# Reading the interface of a minibinder

The starting design is an 85-residue minibinder that sets its first and third helices against a lipoprotein LPP20-like domain-containing protein from Rhodobacterales. All structures and binding outcomes here are computed, not measured.

Target sequence: MIKTCAAFTIALALGACNMNAHAPYNAAGISPAAKEVLEIETALRGTDAAVIQQTVPPIIGTGYATISAQPAHNINQKRLMAIRVARLDAMRDLTEQVHGLRLSAQTTVVDAVLQNDTTRASVDGTIRGARTVRINPVGRDTYEVVLELDRDMIARIMMAVR

Starting binder sequence: SASDAEVFKAAFKVIDALSAGKDARALAAELKRLVRSMDDKDGIKKDLEILADLIREIVKKGGLSDEQRKDALELADFLRQVAAQ

Predicted starting complex, target first:
């Protein structure tokens, strides 16, 4: 609570000092490796979802299915089944990407998920909430489905794996 | 009572008409009627969600009048609500 008039003036100078505390960042001072470590450390320290959201891009999962290959009796059922299968394929793609996210130099999200059923359920539940970005016919016989995990959802996953 | 096949056929008539920028109001009314007449919707709830999402994708691509867009979104909401029951 640094909001008194004198504290506010000092907080403005401390705002500059806080900027000075982060000014060692200066654009010339961050290597690609240091940036990657900072992103991981922020997630591991339990920093709130807002920090993760600023540093991690959304994850896109894409899936495909062939309409004619679907085991159904008529074309409309095949079209629906193909969209359903493409969505499942996109979910598999998302899950693979999420499981590959690094927690340290030697651990990933999948390592945490395998160690703890509650963590697995939380991660799986968050992935199932992925937003549908696109359902798109490709050529005459294929559907593409594109799913997105936004930064908030990735932050929930990274918090759950702690 | 309507069968799954009748519902899906009516749904894709709507989707094909909307994709072509055509008036789908009568087709949408028929689809709603068929969905309301089903005895058991539990087996197709996931399919109704997919159909709602597909309608929203068509609206997002554009090419529909404001009235067509509004009607399509209302139909998508209807299908989503039935799926959530």

On the binder's first helix, Phe8 and Phe12 meet a target helix around Leu80, and Asp16 forms a salt bridge with target Arg79. On the third, Asp47, Ile50 and Leu51 meet the same target helix, and Asp53 pairs with target Arg87. Binder Leu54, Glu57 and Lys60 reach a target strand spanning Val133 to Ile135.

Each variant is compared with the parent sequence, meaning the best design so far. Substitutions are always in the binder.

## 1. Phenylalanine 12 to glutamate

Should I expect phenylalanine 12 to glutamate to boost binding? No, expect a steep decline. Phe12 rests against target Asn76, Arg79 and Leu80, while the variant has no reliable placement. Glutamate could in principle pair with the arginine, but that apparently cannot replace the ring's packing.

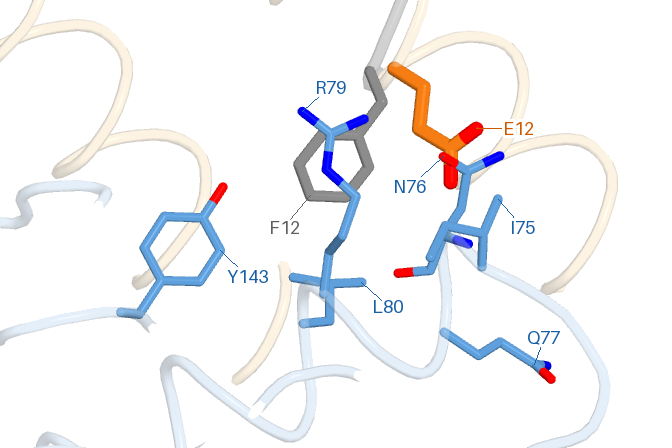
Phenylalanine 12 (gray) to glutamate (orange), overlaid on the parent's pose, with target residues including Asn76, Arg79 and Leu80 in blue. Here and below, any dashes link polar atoms that lie close in one sampled model; the description keeps to bonds found in a majority of the models.

## 2. Phenylalanine 8 to methionine, phenylalanine 12 to glutamate

Can you tell me whether phenylalanine 8 to methionine with phenylalanine 12 to glutamate improves or worsens binding? The pair greatly worsens predicted binding. Both rings originally touch target Leu80, and the new contacts are uncertain. Glutamate 12 already fares badly alone, so this says little about methionine.

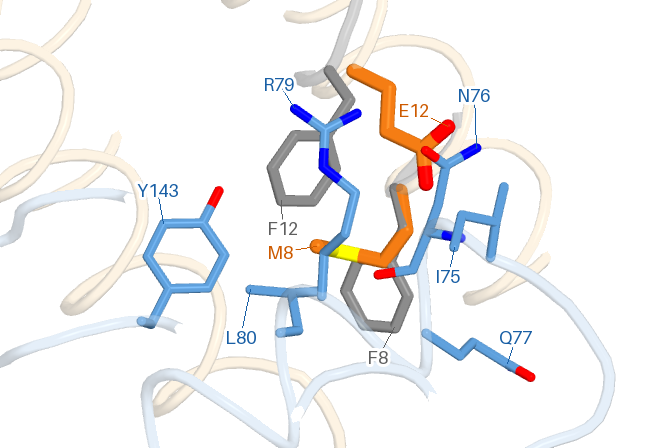
Phenylalanine 8 to methionine and phenylalanine 12 to glutamate, overlaid on the parent's pose near target Asn76, Arg79 and Leu80.

## 3. Phenylalanine 12 to aspartate

Will the target be bound less tightly after phenylalanine 12 to aspartate? Yes, far less tightly, the prediction says. No convincing complex emerges. Like glutamate, aspartate puts a charge where a ring covered target Leu80, suggesting that this spot needs nonpolar bulk.

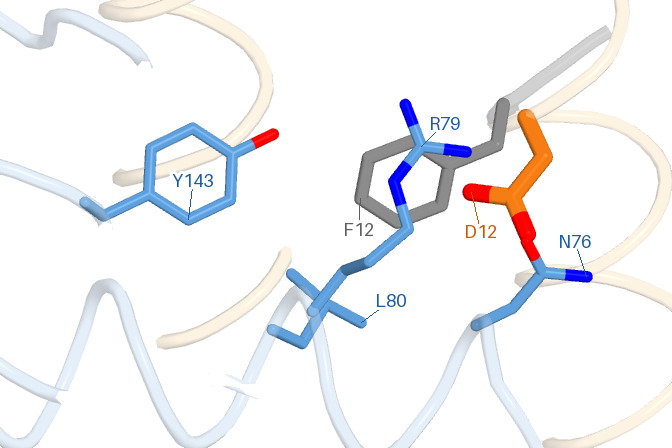
Phenylalanine 12 to aspartate, overlaid on the parent's pose beside target Asn76, Arg79 and Leu80.

## 4. Leucine 54 to isoleucine

Would leucine 54 to isoleucine disrupt binding? Yes, modelled binding is severely disrupted. Leu54 lies against target Ile135, whereas the variant's position is unresolved. Isoleucine is the same size but branches nearer the backbone, which may suit the helix or the local packing less well.

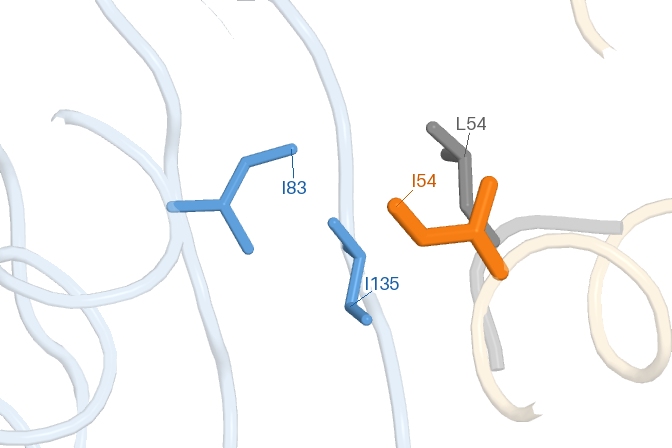
Leucine 54 to isoleucine, with target Ile83 and Ile135.

## 5. Aspartate 47 to glutamine, aspartate 53 to asparagine

What does aspartate 47 to glutamine with aspartate 53 to asparagine do to affinity? The pair sharply lowers predicted affinity. The aspartates form salt bridges with target Arg84 and Arg87, respectively, which neutral amides cannot do. That may explain why the variant finds no dependable fit, though neither substitution is tested alone.

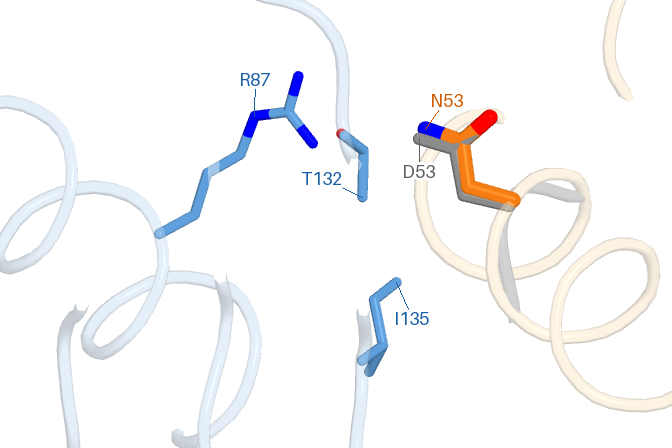
Aspartate 53 to asparagine, overlaid on the parent's pose near target Arg87, Thr132 and Ile135.

## 6. Leucine 54 to phenylalanine

Should I expect leucine 54 to phenylalanine to boost binding? No, expect a large decline. Leucine's contact with target Ile135 gives way to an uncertain arrangement. Extra hydrophobic surface alone does not seem to satisfy this site, and the starting design remains the parent sequence.

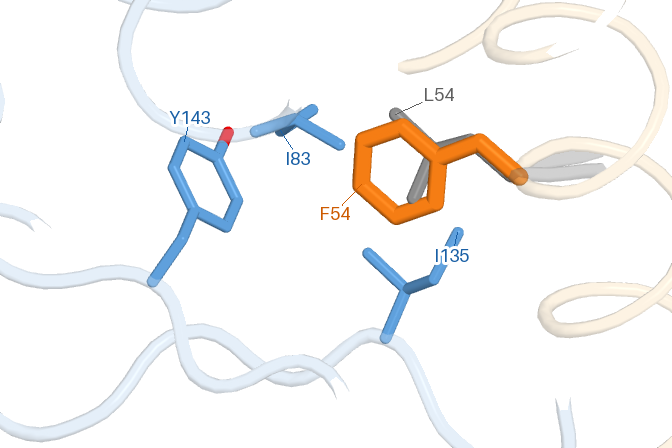
Leucine 54 to phenylalanine, with target Ile83, Ile135 and Tyr143.

## 7. Phenylalanine 8 to leucine

Can you tell me whether phenylalanine 8 to leucine improves or worsens binding? It improves computed binding. Both side chains lean on target Leu80, so the contacts do not explain the gain; perhaps the smaller one fits more comfortably. Leu8 joins the parent sequence.

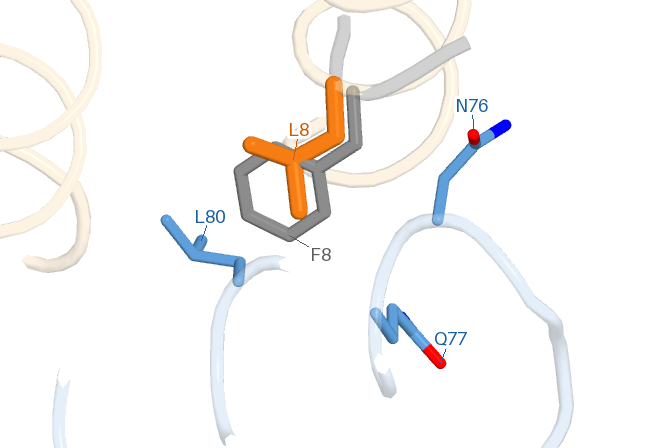
Phenylalanine 8 to leucine, with target Asn76, Gln77 and Leu80.

## 8. Lysine 61 to tryptophan

Will the target be bound less tightly after lysine 61 to tryptophan? Yes, much looser binding is predicted. Lys61 only grazes target Ile135, Asn136 and Pro137, yet the variant cannot be placed reliably. A bulky, rigid ring may be harder to accommodate here than flexible lysine, which stays.

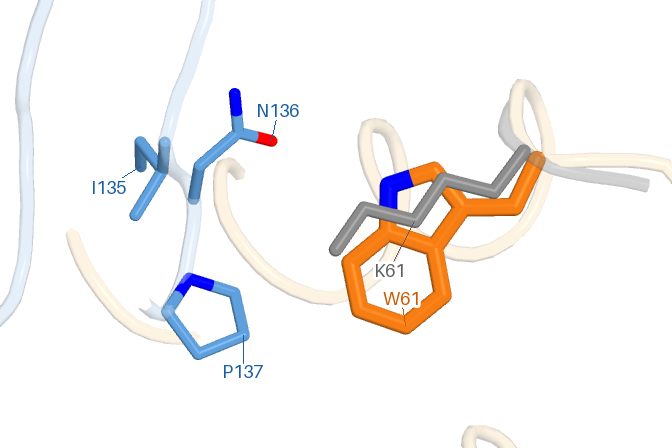
Lysine 61 to tryptophan, with target Ile135, Asn136 and Pro137.

## 9. Phenylalanine 12 to serine, aspartate 53 to leucine

Would phenylalanine 12 to serine with aspartate 53 to leucine disrupt binding? Yes, heavy disruption is expected, with no clear bound arrangement. In the parent sequence, Asp53 now just brushes target Thr132 and Ile135, while Phe12 still covers target Asn76, Arg79 and Leu80. Losing the ring is a plausible cause, given the earlier variants, but leucine may also contribute.

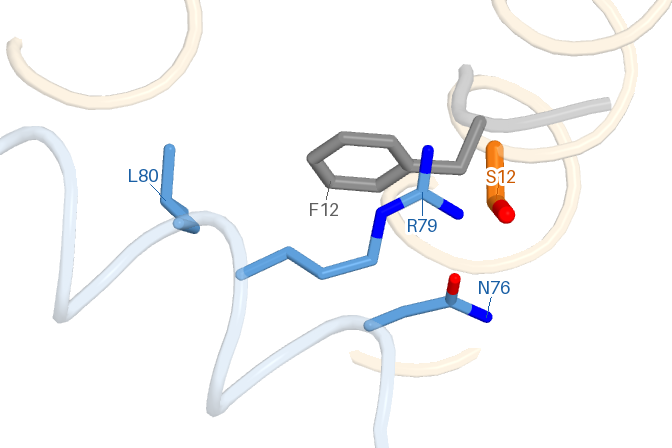
Phenylalanine 12 to serine, overlaid on the parent's pose beside target Asn76, Arg79 and Leu80.

## 10. Isoleucine 15 to valine

What does isoleucine 15 to valine do to affinity? Nothing meaningful; predicted affinity holds about steady. Either residue makes only glancing contact with target Arg79, so trimming one carbon probably costs little. The parent sequence keeps Ile15.

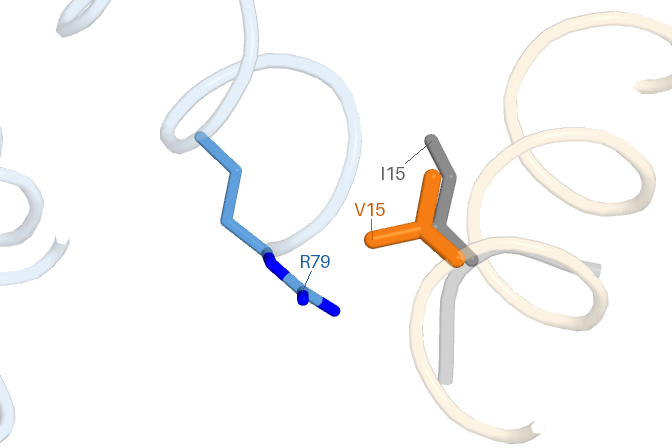
Isoleucine 15 to valine, with target Arg79.

## 11. Leucine 8 to valine, aspartate 53 to tryptophan

Should I expect leucine 8 to valine with aspartate 53 to tryptophan to boost binding? No, expect a major decline. The new contacts are unresolved. Valine may fall short of target Leu80, which leucine reaches, or tryptophan may crowd target Thr132 and Ile135, which aspartate skims. The two effects cannot be separated.

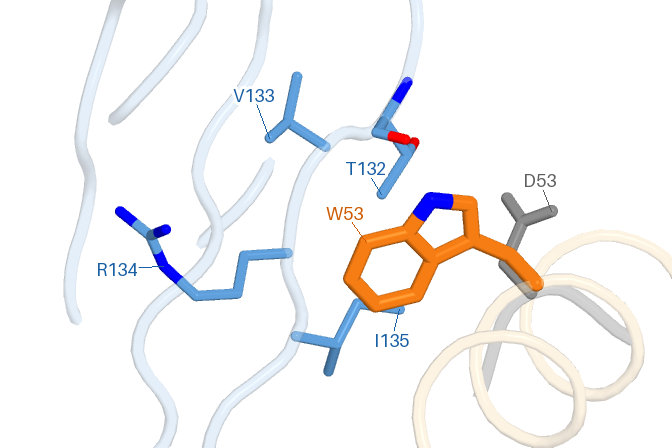
Aspartate 53 to tryptophan, overlaid on the parent's pose along target Thr132 to Ile135.

## 12. Lysine 9 to asparagine, lysine 61 to aspartate

Can you tell me whether lysine 9 to asparagine with lysine 61 to aspartate improves or worsens binding? The pair greatly worsens modelled binding and leaves no trustworthy complex. Lys9 lightly touches target Asn76, and Lys61 target Ile135 to Pro137, contacts too faint to explain the loss. Altered charge or less stable helices might be responsible. Both lysines stay.

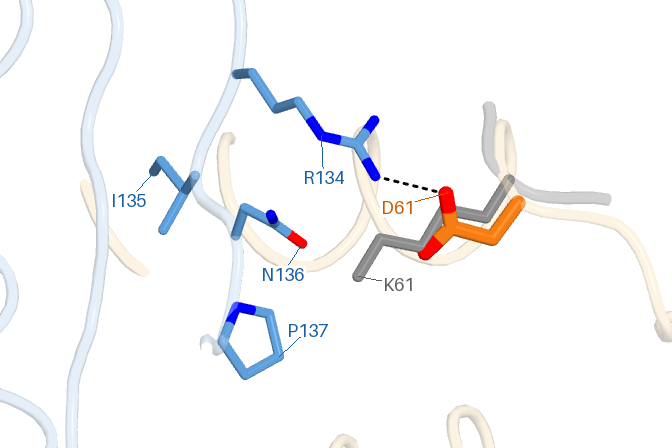
Lysine 61 to aspartate, with target Arg134, Ile135, Asn136 and Pro137.

## 13. Leucine 54 to tyrosine

Will the target be bound less tightly after leucine 54 to tyrosine? No, more tightly, according to the prediction. Tyr54 keeps leucine's contact with target Ile135 and adds target Ile83 and Tyr143, spanning helix and strands. Elsewhere, binder Leu8 gains contact with target Gln77.

Phenylalanine fares badly at position 54, so the hydroxyl may be what makes a ring suitable, perhaps through hydrogen bonding. The comparison is imperfect because that variant still carries Phe8. Tyr54 is carried forward.

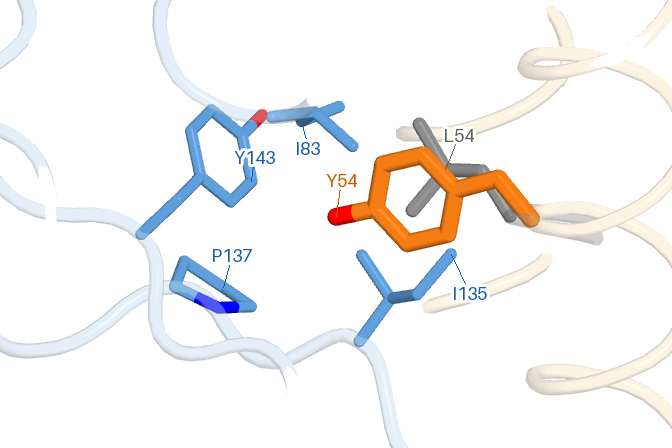
Leucine 54 to tyrosine, with target Ile83, Ile135, Pro137 and Tyr143.

## 14. Lysine 46 to glutamate, glutamate 57 to tyrosine

Would lysine 46 to glutamate with glutamate 57 to tyrosine disrupt binding? No, the pair enhances predicted binding. Lys46 has no lasting target contact, whereas Glu46 just reaches the oppositely charged target Arg84. Tyr57 keeps glutamate's contacts in the parent sequence, target Val133 and Ile135, and adds Arg134. Binder Asp53 also settles against target Thr132 and hydrogen-bonds to it.

Better charge matching and a broad ring along the strand could each help, but neither substitution can be credited alone. Both enter the parent sequence.

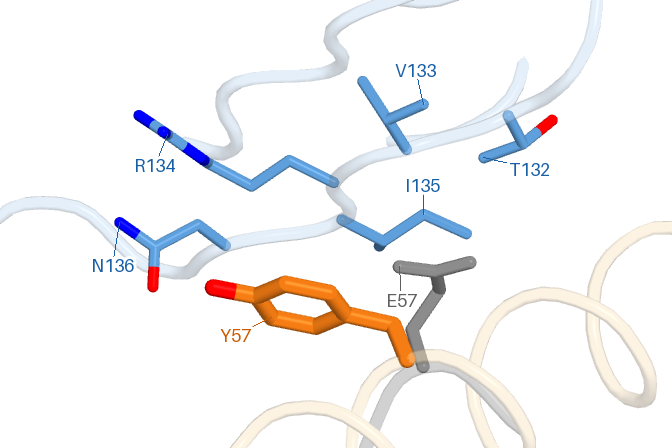
Glutamate 57 to tyrosine, with target Thr132, Val133, Arg134 and Ile135.

## 15. Phenylalanine 12 to tyrosine

What does phenylalanine 12 to tyrosine do to affinity? It drastically lowers computed affinity. Phe12 now nestles among target Asn76, Arg79, Leu80 and Ile83, while the variant has no well-defined placement. The added hydroxyl may lack room or a polar partner, so a ring alone seems insufficient. Phe12 stays.

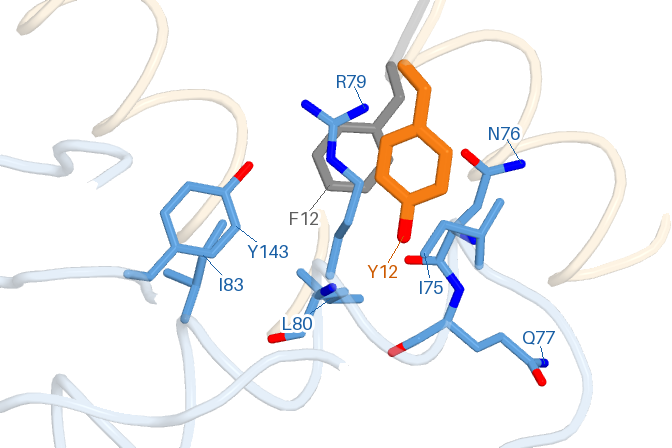
Phenylalanine 12 to tyrosine, overlaid on the parent's pose among target Asn76, Arg79, Leu80 and Ile83.

## 16. Lysine 60 to alanine

Should I expect lysine 60 to alanine to boost binding? No, expect essentially no change. Lys60 sits near target Arg131, another positive charge, and alanine makes no consistent contact. Any repulsion relieved is presumably small or offset, and the parent sequence keeps its lysine.

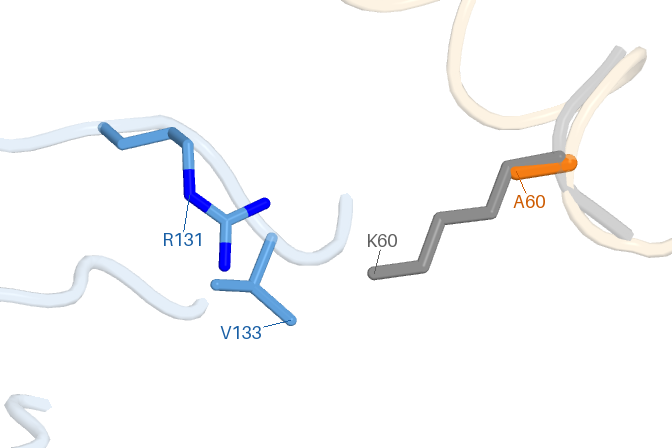
Lysine 60 to alanine, with target Arg131 and Val133.

## What this target wants from a binder

The best design is variant 14, predicted to bind far better than the start. It carries phenylalanine 8 to leucine, lysine 46 to glutamate, leucine 54 to tyrosine and glutamate 57 to tyrosine, and its interface is modelled with confidence.

Final binder sequence: SASDAEVLKAAFKVIDALSAGKDARALAAELKRLVRSMDDKDGIKEDLEILADYIRYIVKKGGLSDEQRKDALELADFLRQVAAQ

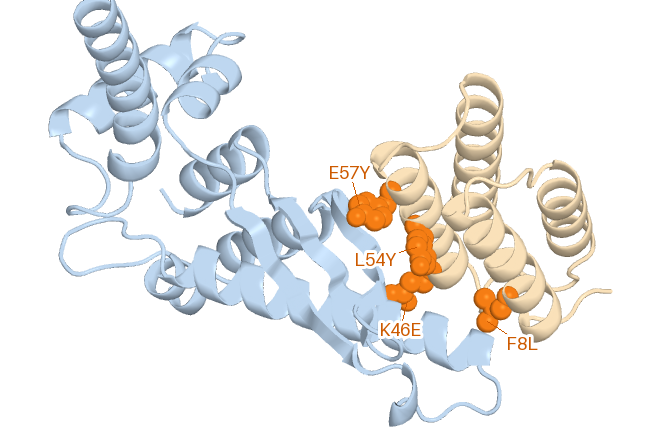
The final complex, with the target pale blue, the binder pale orange and side chains that differ from the start as orange spheres.

Against the target helix, the predictions favor nonpolar side chains around Leu80 and Ile83, supplied by binder Leu8, Phe12 and Ile50. Acidic residues flank them, with binder Asp16 and Asp47 pairing with target Arg79 and Arg84, respectively.

Toward the strands, they favor tyrosine at binder position 54, which in the final complex also hydrogen-bonds to target Tyr143. Binder Asp53 offers a small polar partner for target Thr132, and binder Tyr57, favored together with Glu46, covers target Val133 to Ile135.

Valine at binder position 15 and alanine at 60 look neutral. The predictions argue against charged or hydroxyl-bearing replacements for Phe12, isoleucine or phenylalanine at 54, tryptophan at 61, and neutralizing Asp47 and Asp53 together.